The target is a ketosteroid isomerase from Thermomonosporaceae: MDLADRFLTAITSGDTDALRAMYAPGATIWHAGAGVQAVDDNLRTLRWLSRTLRDMRYEDVRRDPLPDGYAQRHVLRGSLPDGSPFELDACLFVTVRDGRIARLEEYADSRGSGPLRELAAAQRAARTDASADARTDARTDARTDARA

The starting design is a 93-residue minibinder: MSRVIRIKDEDFSVDEVEMFLRMMRNKPFDEAVKAMIESLIQYFDGDLEALAYFLRKAEKLVDPEYREIMREVYRRVLELYREALEERRRRRR

Predicted starting complex, target first:
């Protein structure tokens, strides 16, 4: 089984030890719109995702070789806790070095899917209403205060 | 105030469970209870004992609006746990 297939299998099975072994030392994960994520944070997020989505699976997977890795298009599917469908269309650009992932760049469009995303947005809007209506810019990154 | 419950060597967040509850807010009560049970059993990797312990501790920690549904989820998880223990005894004894 090649690296790209092993990576997806480890994600859906929640195998964080296998995932860690697939990352090169110093590997970075970048998410369009959210920035760079360290491996430890990525593993926590992937484990949470595999615990939360029922029937978590990658569908419509297509890969194209690149000089130093591969590009992958896919749809991540599953069921949310309330039973509604979750769907995340994404494109990955993966740099591979010495058989391990050195860099992963993800572009994902979840605007048209995921009640989870809608719930998070509704919570953010409610908090913004309480503090300041006059400001609508991106300075509302309150995650810094909730690092526990 | 931390809303984390430690079970064995792992921490479980009440905030994440409340997120599940908020997703259920437009469901009829019985449907929401069923969905919560299914999701939490998966979240706890099928460990009904750990889940029951978590639910007992979490009732006081959740927002009061969620206490009724959390009590019913707990009651039903205890029934499932008791049934699993009885089935195990029948097969081994």
């Amino acid at each position: 089984m090649d690296l790209a297939d092993r990576f997806l299998t480890a994600i859906t099975s929640g195998d964080t030890d296998a995932l860690r072994a697939m990352y090169a030392p110093g590997a970075t994960i970048w998410h369009a719109g959210a920035g760079v994520q360290a491996v430890d944070d990525n593993l926590r997020t992937l484990r949470w995702l595999s615990r939360t989505l029922r029937d978590m699976r990658y569908e419509d997977v297509r890969r194209d070789p690149l000089p130093d890795g591969y590009a992958q298009r896919h749809v991540l599917r599953g069921s949310l806790p309330d039973g509604s469908p979750f769907e995340l269309d994404a494109c990955l650009f993966v740099t591979v070095r010495d058989g391990r992932i050195a860099r992963l760049e993800e572009y994902a469009d979840s605007r048209g899917s995921g009640p989870l995303r809608e719930l998070a947005a509704a919570q953010r809007a409610a908090r913004t209403d309480a503090s300041a209506d006059a400001r609508t810019d991106a300075r509302t990154d309150a995650r810094t205060d909730a690092r526990a | 105030m931390s809303r984390v419950i430690r079970i064995k060597d792992e921490d479980f967040s009440v905030d994440e469970v409340e997120m599940f509850l908020r997703m259920m807010r437009n469901k009829p009560f019985d449907e929401a209870v069923k969905a919560m049970i299914e999701s939490l059993i998966q979240y706890f990797d099928g460990d009904l004992e750990a889940l029951a312990y978590f639910l007992r501790k979490a009732e006081k920690l959740v927002d009061p609006e969620y206490r009724e549904i959390m009590r019913e989820v707990y009651r039903r998880v205890l029934e499932l746990y008791r049934e699993a223990l009885e089935e195990r005894r029948r097969r081994r004894r």

The site on the target combines helical residues, including R47, W48, R51, T52 and L119, with the strand residue L80 and the loop residues L53, R54, P81 and D82. All structures and binding effects here are computed, and none is measured in a laboratory. Every swap is made in the binder, on the current lead.

What does S39->L do? This serine in helix 2 rests against the target's P81 and hydrogen-bonds to its backbone. The mutant is predicted to bind more weakly. Leucine still touches P81 but has no hydroxyl for the bond, and the binder's M23 loses the target's L80, so the larger side chain may disturb the fit.

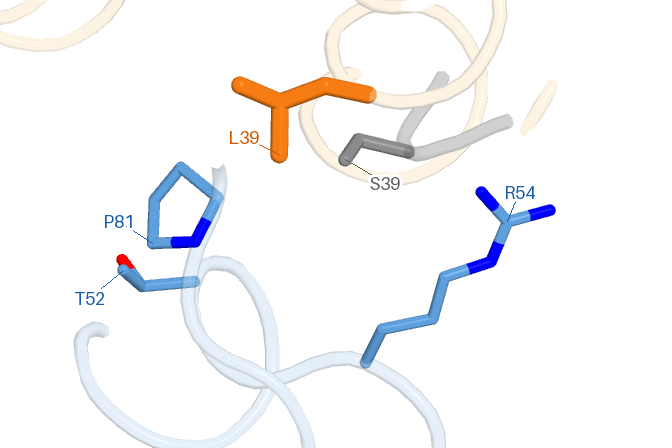
S39->L near the target's T52, R54 and P81, with the old side chain gray, the new one orange and target residues blue. Throughout, dashed lines are the polar contacts of just the one model drawn; some don't hold up in repeat predictions, and the text doesn't count them.

How about R22->L, in helix 1, where arginine has no lasting contact with the target? This swap is expected to hurt. Leucine makes none either, and the binder's E16 gains a hydrogen bond to the target's W48, so the contacts leave the result unexplained.

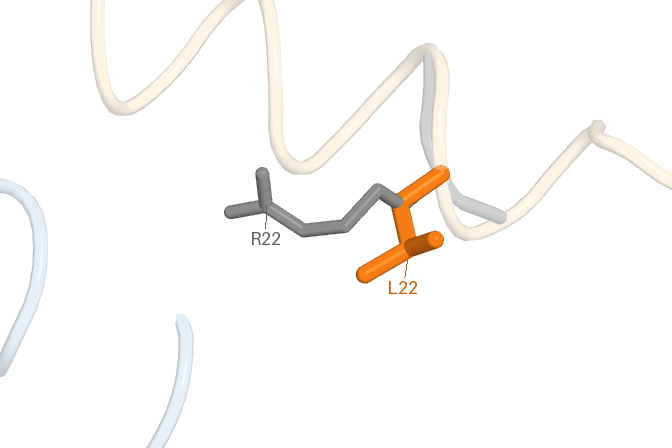
R22->L, with the old binder overlaid on the new pose and no target residue near enough to draw.

What follows from A35->L, at a helix 2 alanine that only grazes the target's P81? Predicted binding is stronger, and this mutant becomes the current lead. Leucine reaches the target's D82, and the added surface probably outweighs the loss of a hydrogen bond from the binder's K27 to the D82 backbone.

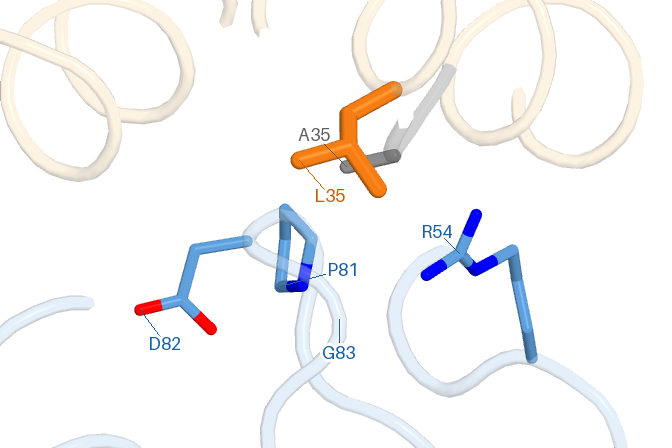
A35->L beside the target's R54, P81, D82 and G83.

What happens with R6->W + E16->Y + L35->T + D45->R? R6 has no regular partner, E16 touches the target's Q123, L35 meets its D82, and D45 forms a salt bridge with its R47. The mutant is a far poorer predicted binder and cannot be placed reliably. An arginine facing R47 could be repelled, but no single swap can be blamed.

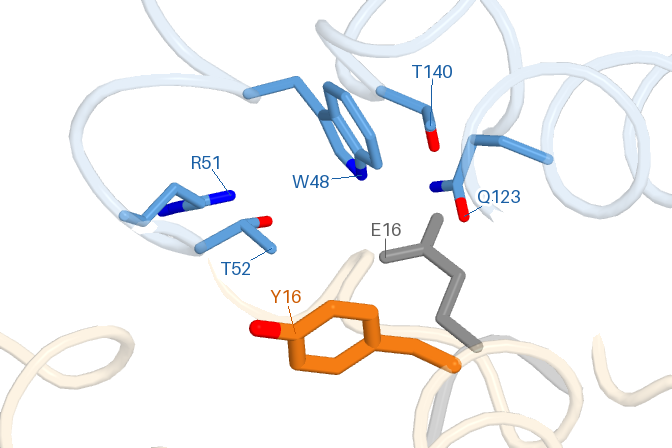
E16->Y, overlaid on the earlier pose, with the target's W48, R51, T52, Q123 and T140.

And R6->Q + E10->Q + F20->A + M24->I? R6 lacks a partner, while E10, in strand 2, pairs with the target's R51. In helix 1, F20 lies against the target's T52, P81 and L119, and M24 against P81 and D82. Predicted binding is much weaker. The pose moves, Q10 only brushes R51, A20 keeps just P81 and I24 just D82. Lost charge and lost bulk may both contribute.

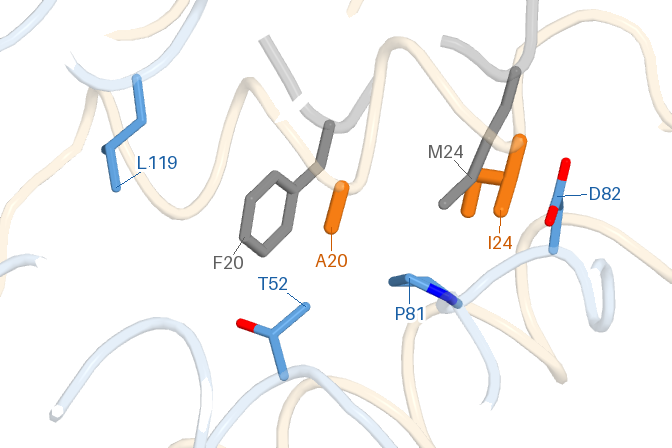
F20->A and M24->I with the target's T52, P81, D82 and L119.

What about E10->D, which shortens the acid paired with the target's R51? Predicted binding is essentially unchanged, and the current lead stays. Aspartate makes the same salt bridge, suggesting that charge matters more here than length.

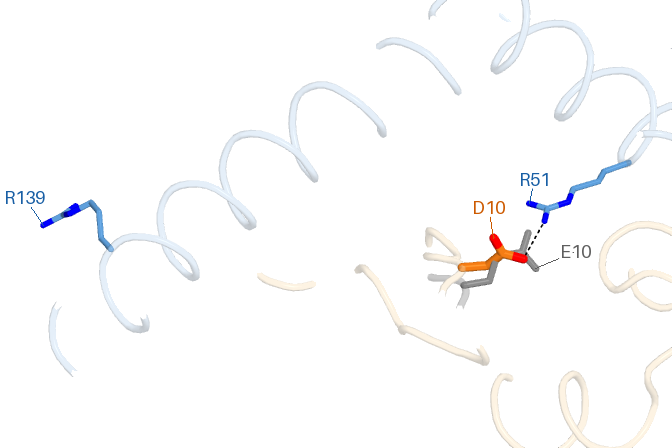
E10->D with the target's R51 and R139.

How does Y43->K fare? This helix 2 tyrosine leans on the target's R51 and hydrogen-bonds to it through the binder's backbone. The swap is expected to hurt. The backbone bond survives, but the packing goes, and the binder's F20 loses the target's T52. A ring probably suits the flat end of arginine better than another positive charge does.

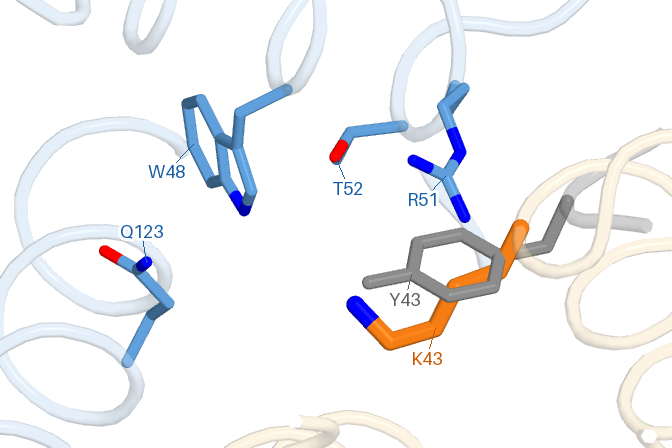
Y43->K among the target's W48, R51, T52 and Q123.

What comes of F12->D, at a strand 2 phenylalanine that hardly reaches the target's R51? The mutant is predicted to bind far more weakly. Aspartate finds a salt bridge with the target's R127, but the pose shifts, separating the binder's E10, F20 and E38 from the target's R51, L119 and R54, respectively. The ring may have been supporting the binder's own fold.

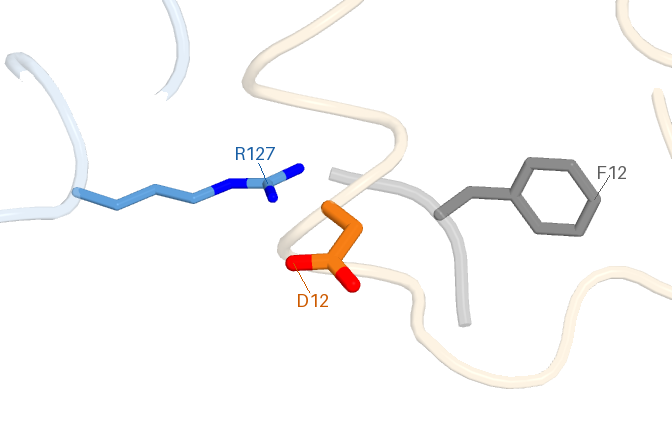
F12->D and the target's R127, with the old binder overlaid on the new pose.

What does D45->E do to the loop residue paired with the target's R47? It is expected to help, and the mutant becomes the current lead. Glutamate keeps the salt bridge and also lies against the target's R51, probably thanks to its extra methylene, although the binder's F20 loses the target's T52.

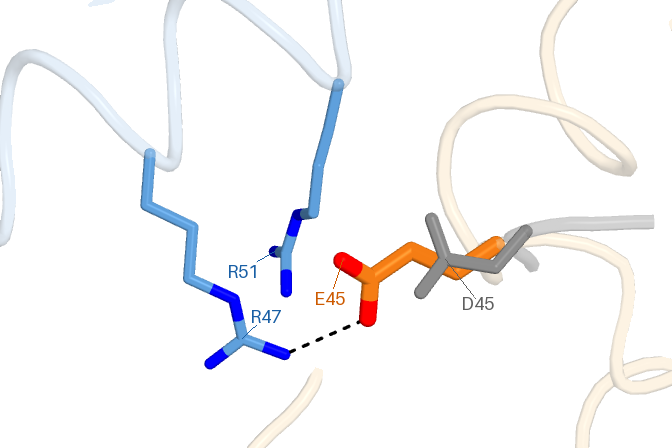
D45->E with the target's R47 and R51.

Where does F20->V + Y43->F + G46->N + A52->V take us? In the current lead, F20 touches the target's P81 and L119, while Y43 lies against its W48 and R51 and hydrogen-bonds to R51. The binder's G46, in a loop, and A52, in helix 3, have no regular partners.

This mutant is a better predicted binder, and all four swaps carry forward. V20 keeps only P81, F43 retains the packing and backbone bond without the hydroxyl, and N46 and V52 still make no lasting contact. The binder's E10 loses a salt bridge to the target's R47, and S39 loses hydrogen bonds to R54 and the P81 backbone. These contacts do not explain the gain, and no swap can claim it alone.

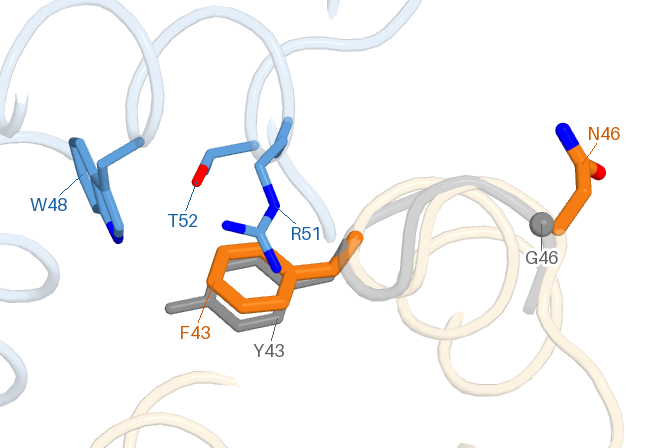
Y43->F and G46->N near the target's W48, R51 and T52.

What happens with M23->N, where a helix 1 methionine nestles against the target's L80 and D82? Predicted binding is much weaker, with no dependable pose. A short polar amide is probably a poor substitute for a flexible, greasy chain beside leucine.

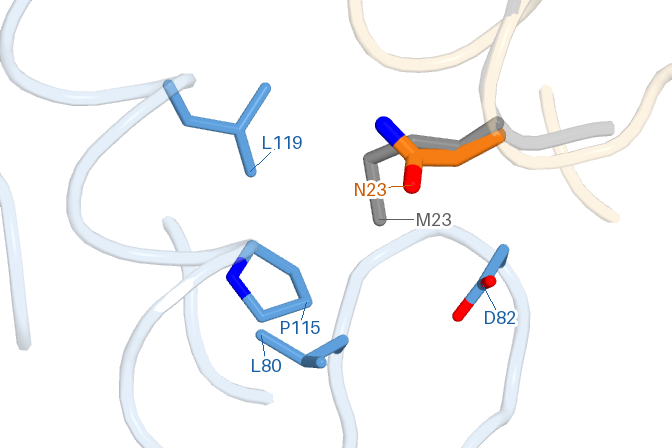
M23->N, overlaid on the earlier pose, with the target's L80, D82, P115 and L119.

And Q42->H? This helix 2 glutamine touches the target's R51 and hydrogen-bonds to the backbone of R51 and L53. The swap is expected to hurt greatly, and the binder's placement becomes uncertain. A rigid histidine ring probably cannot reproduce the reach and bonding geometry of the amide.

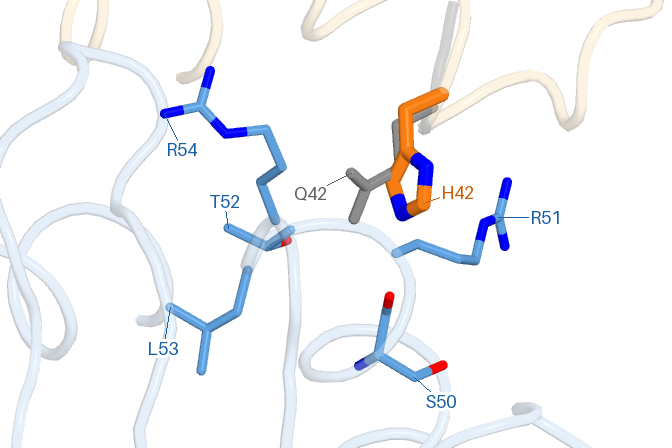
Q42->H, overlaid on the earlier pose, with the target's S50, R51, T52, L53 and R54.

How does M23->Y fare against the target's L80 and D82, which the methionine contacts? It gives a far poorer predicted binder, without a trustworthy pose. Taken with asparagine, this suggests that the spot needs a side chain both nonpolar and pliable, and that tyrosine is too bulky or stiff.

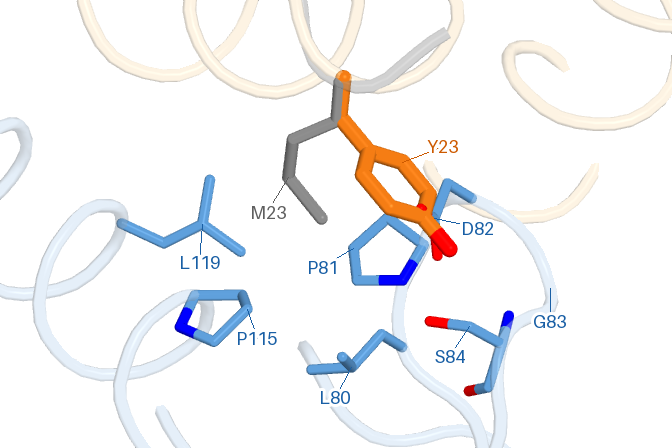
M23->Y, overlaid on the earlier pose, with the target's L80, P81, D82, G83, S84, P115 and L119.

What about F12->Y + E16->L + M24->V + Q42->H? F12 skims the target's R51, E16 touches its L119, M24 meets its D82, and Q42 bonds to its R51 and L53 backbone. The mutant is predicted to bind much more weakly, and no reliable pose emerges. Q42->H does this by itself, so we learn little about the other swaps.

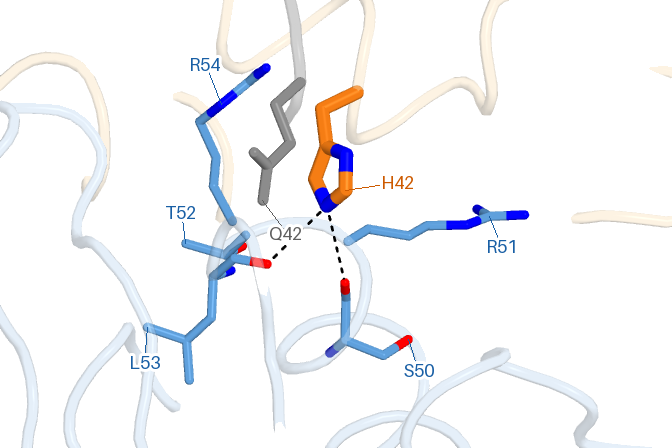
Q42->H with the target's S50, R51, T52, L53 and R54.

What follows from V4->I + M24->V + Q42->H + E45->R? V4, in strand 1, touches the target's A126, M24 its D82, Q42 its R51 and L53, and E45 its R47 and R51. Predicted binding is far weaker. The binder shifts, none of the new residues holds a contact, and its M19 and M23 leave the target's E118 and D82. The histidine could suffice, though the charge reversal may add to the damage.

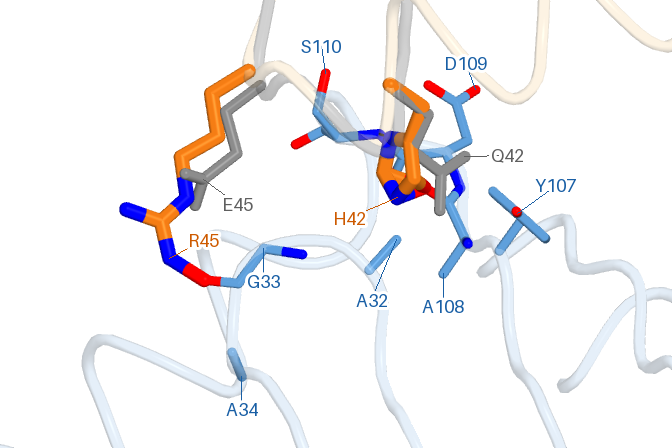
Q42->H and E45->R, with the old binder overlaid on the new pose, near the target's A32, G33, A34 and Y107 through S110.

How about M19->A + Q42->H + F43->Y + E87->R? M19, in helix 1, rests on the target's E118 and L119, Q42 bonds to its R51 and L53 backbone, and F43 meets its W48 and R51. E87, in helix 4, has no regular partner. Together the swaps are expected to hurt severely, and the pose is uncertain. Again the histidine masks whatever the others do.

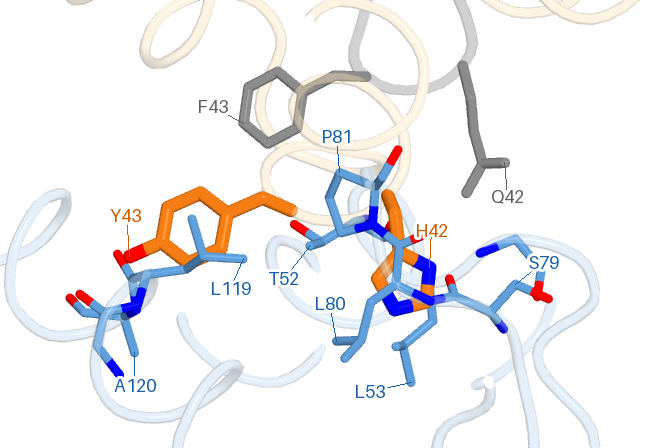
Q42->H and F43->Y, overlaid on the earlier pose, with target residues including T52, L53, R54, P81 and L119.

What does E10->F do, putting a ring where glutamate forms a salt bridge with the target's R51? The mutant is a much poorer predicted binder. Phenylalanine scarcely meets R51, and the pose moves. Since aspartate is tolerated and the glutamine-containing mutant also loses the bridge, negative charge is probably what counts.

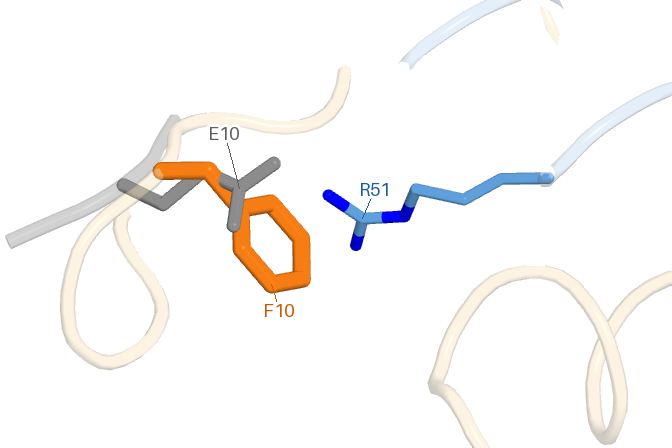
E10->F and the target's R51, with the old binder overlaid on the new pose.

The best design overall carries F20->V + A35->L + Y43->F + D45->E + G46->N + A52->V. It is predicted to bind far more tightly than the start, and its interface is modelled with confidence.

Its sequence is: MSRVIRIKDEDFSVDEVEMVLRMMRNKPFDEAVKLMIESLIQFFENDLEALVYFLRKAEKLVDPEYREIMREVYRRVLELYREALEERRRRRR

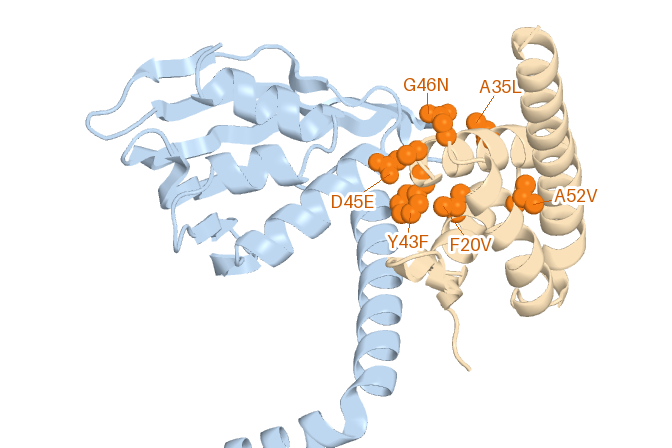
The final complex, with the target pale blue, the binder pale orange and side chains that differ from the start as orange spheres.

What does this target want from a binder? The predictions favor acids facing its arginines: glutamate or aspartate at binder position 10 for R51, and glutamate at 45 for R47. The binder's E38 also pairs with R54, though it is never swapped. They favor glutamine at 42 for the target's R51 and L53 backbone, and an aromatic ring at 43 against W48 and R51. Around the target's L80, P81 and D82, they favor flexible methionine at 23, leucine at 35 and small serine at 39.

The predictions argue against histidine at 42, asparagine or tyrosine at 23, lysine at 43, leucine at 39 and loss of the acid at 10. They also favor keeping the binder's F12 and R22, even though these make little or no contact with the target.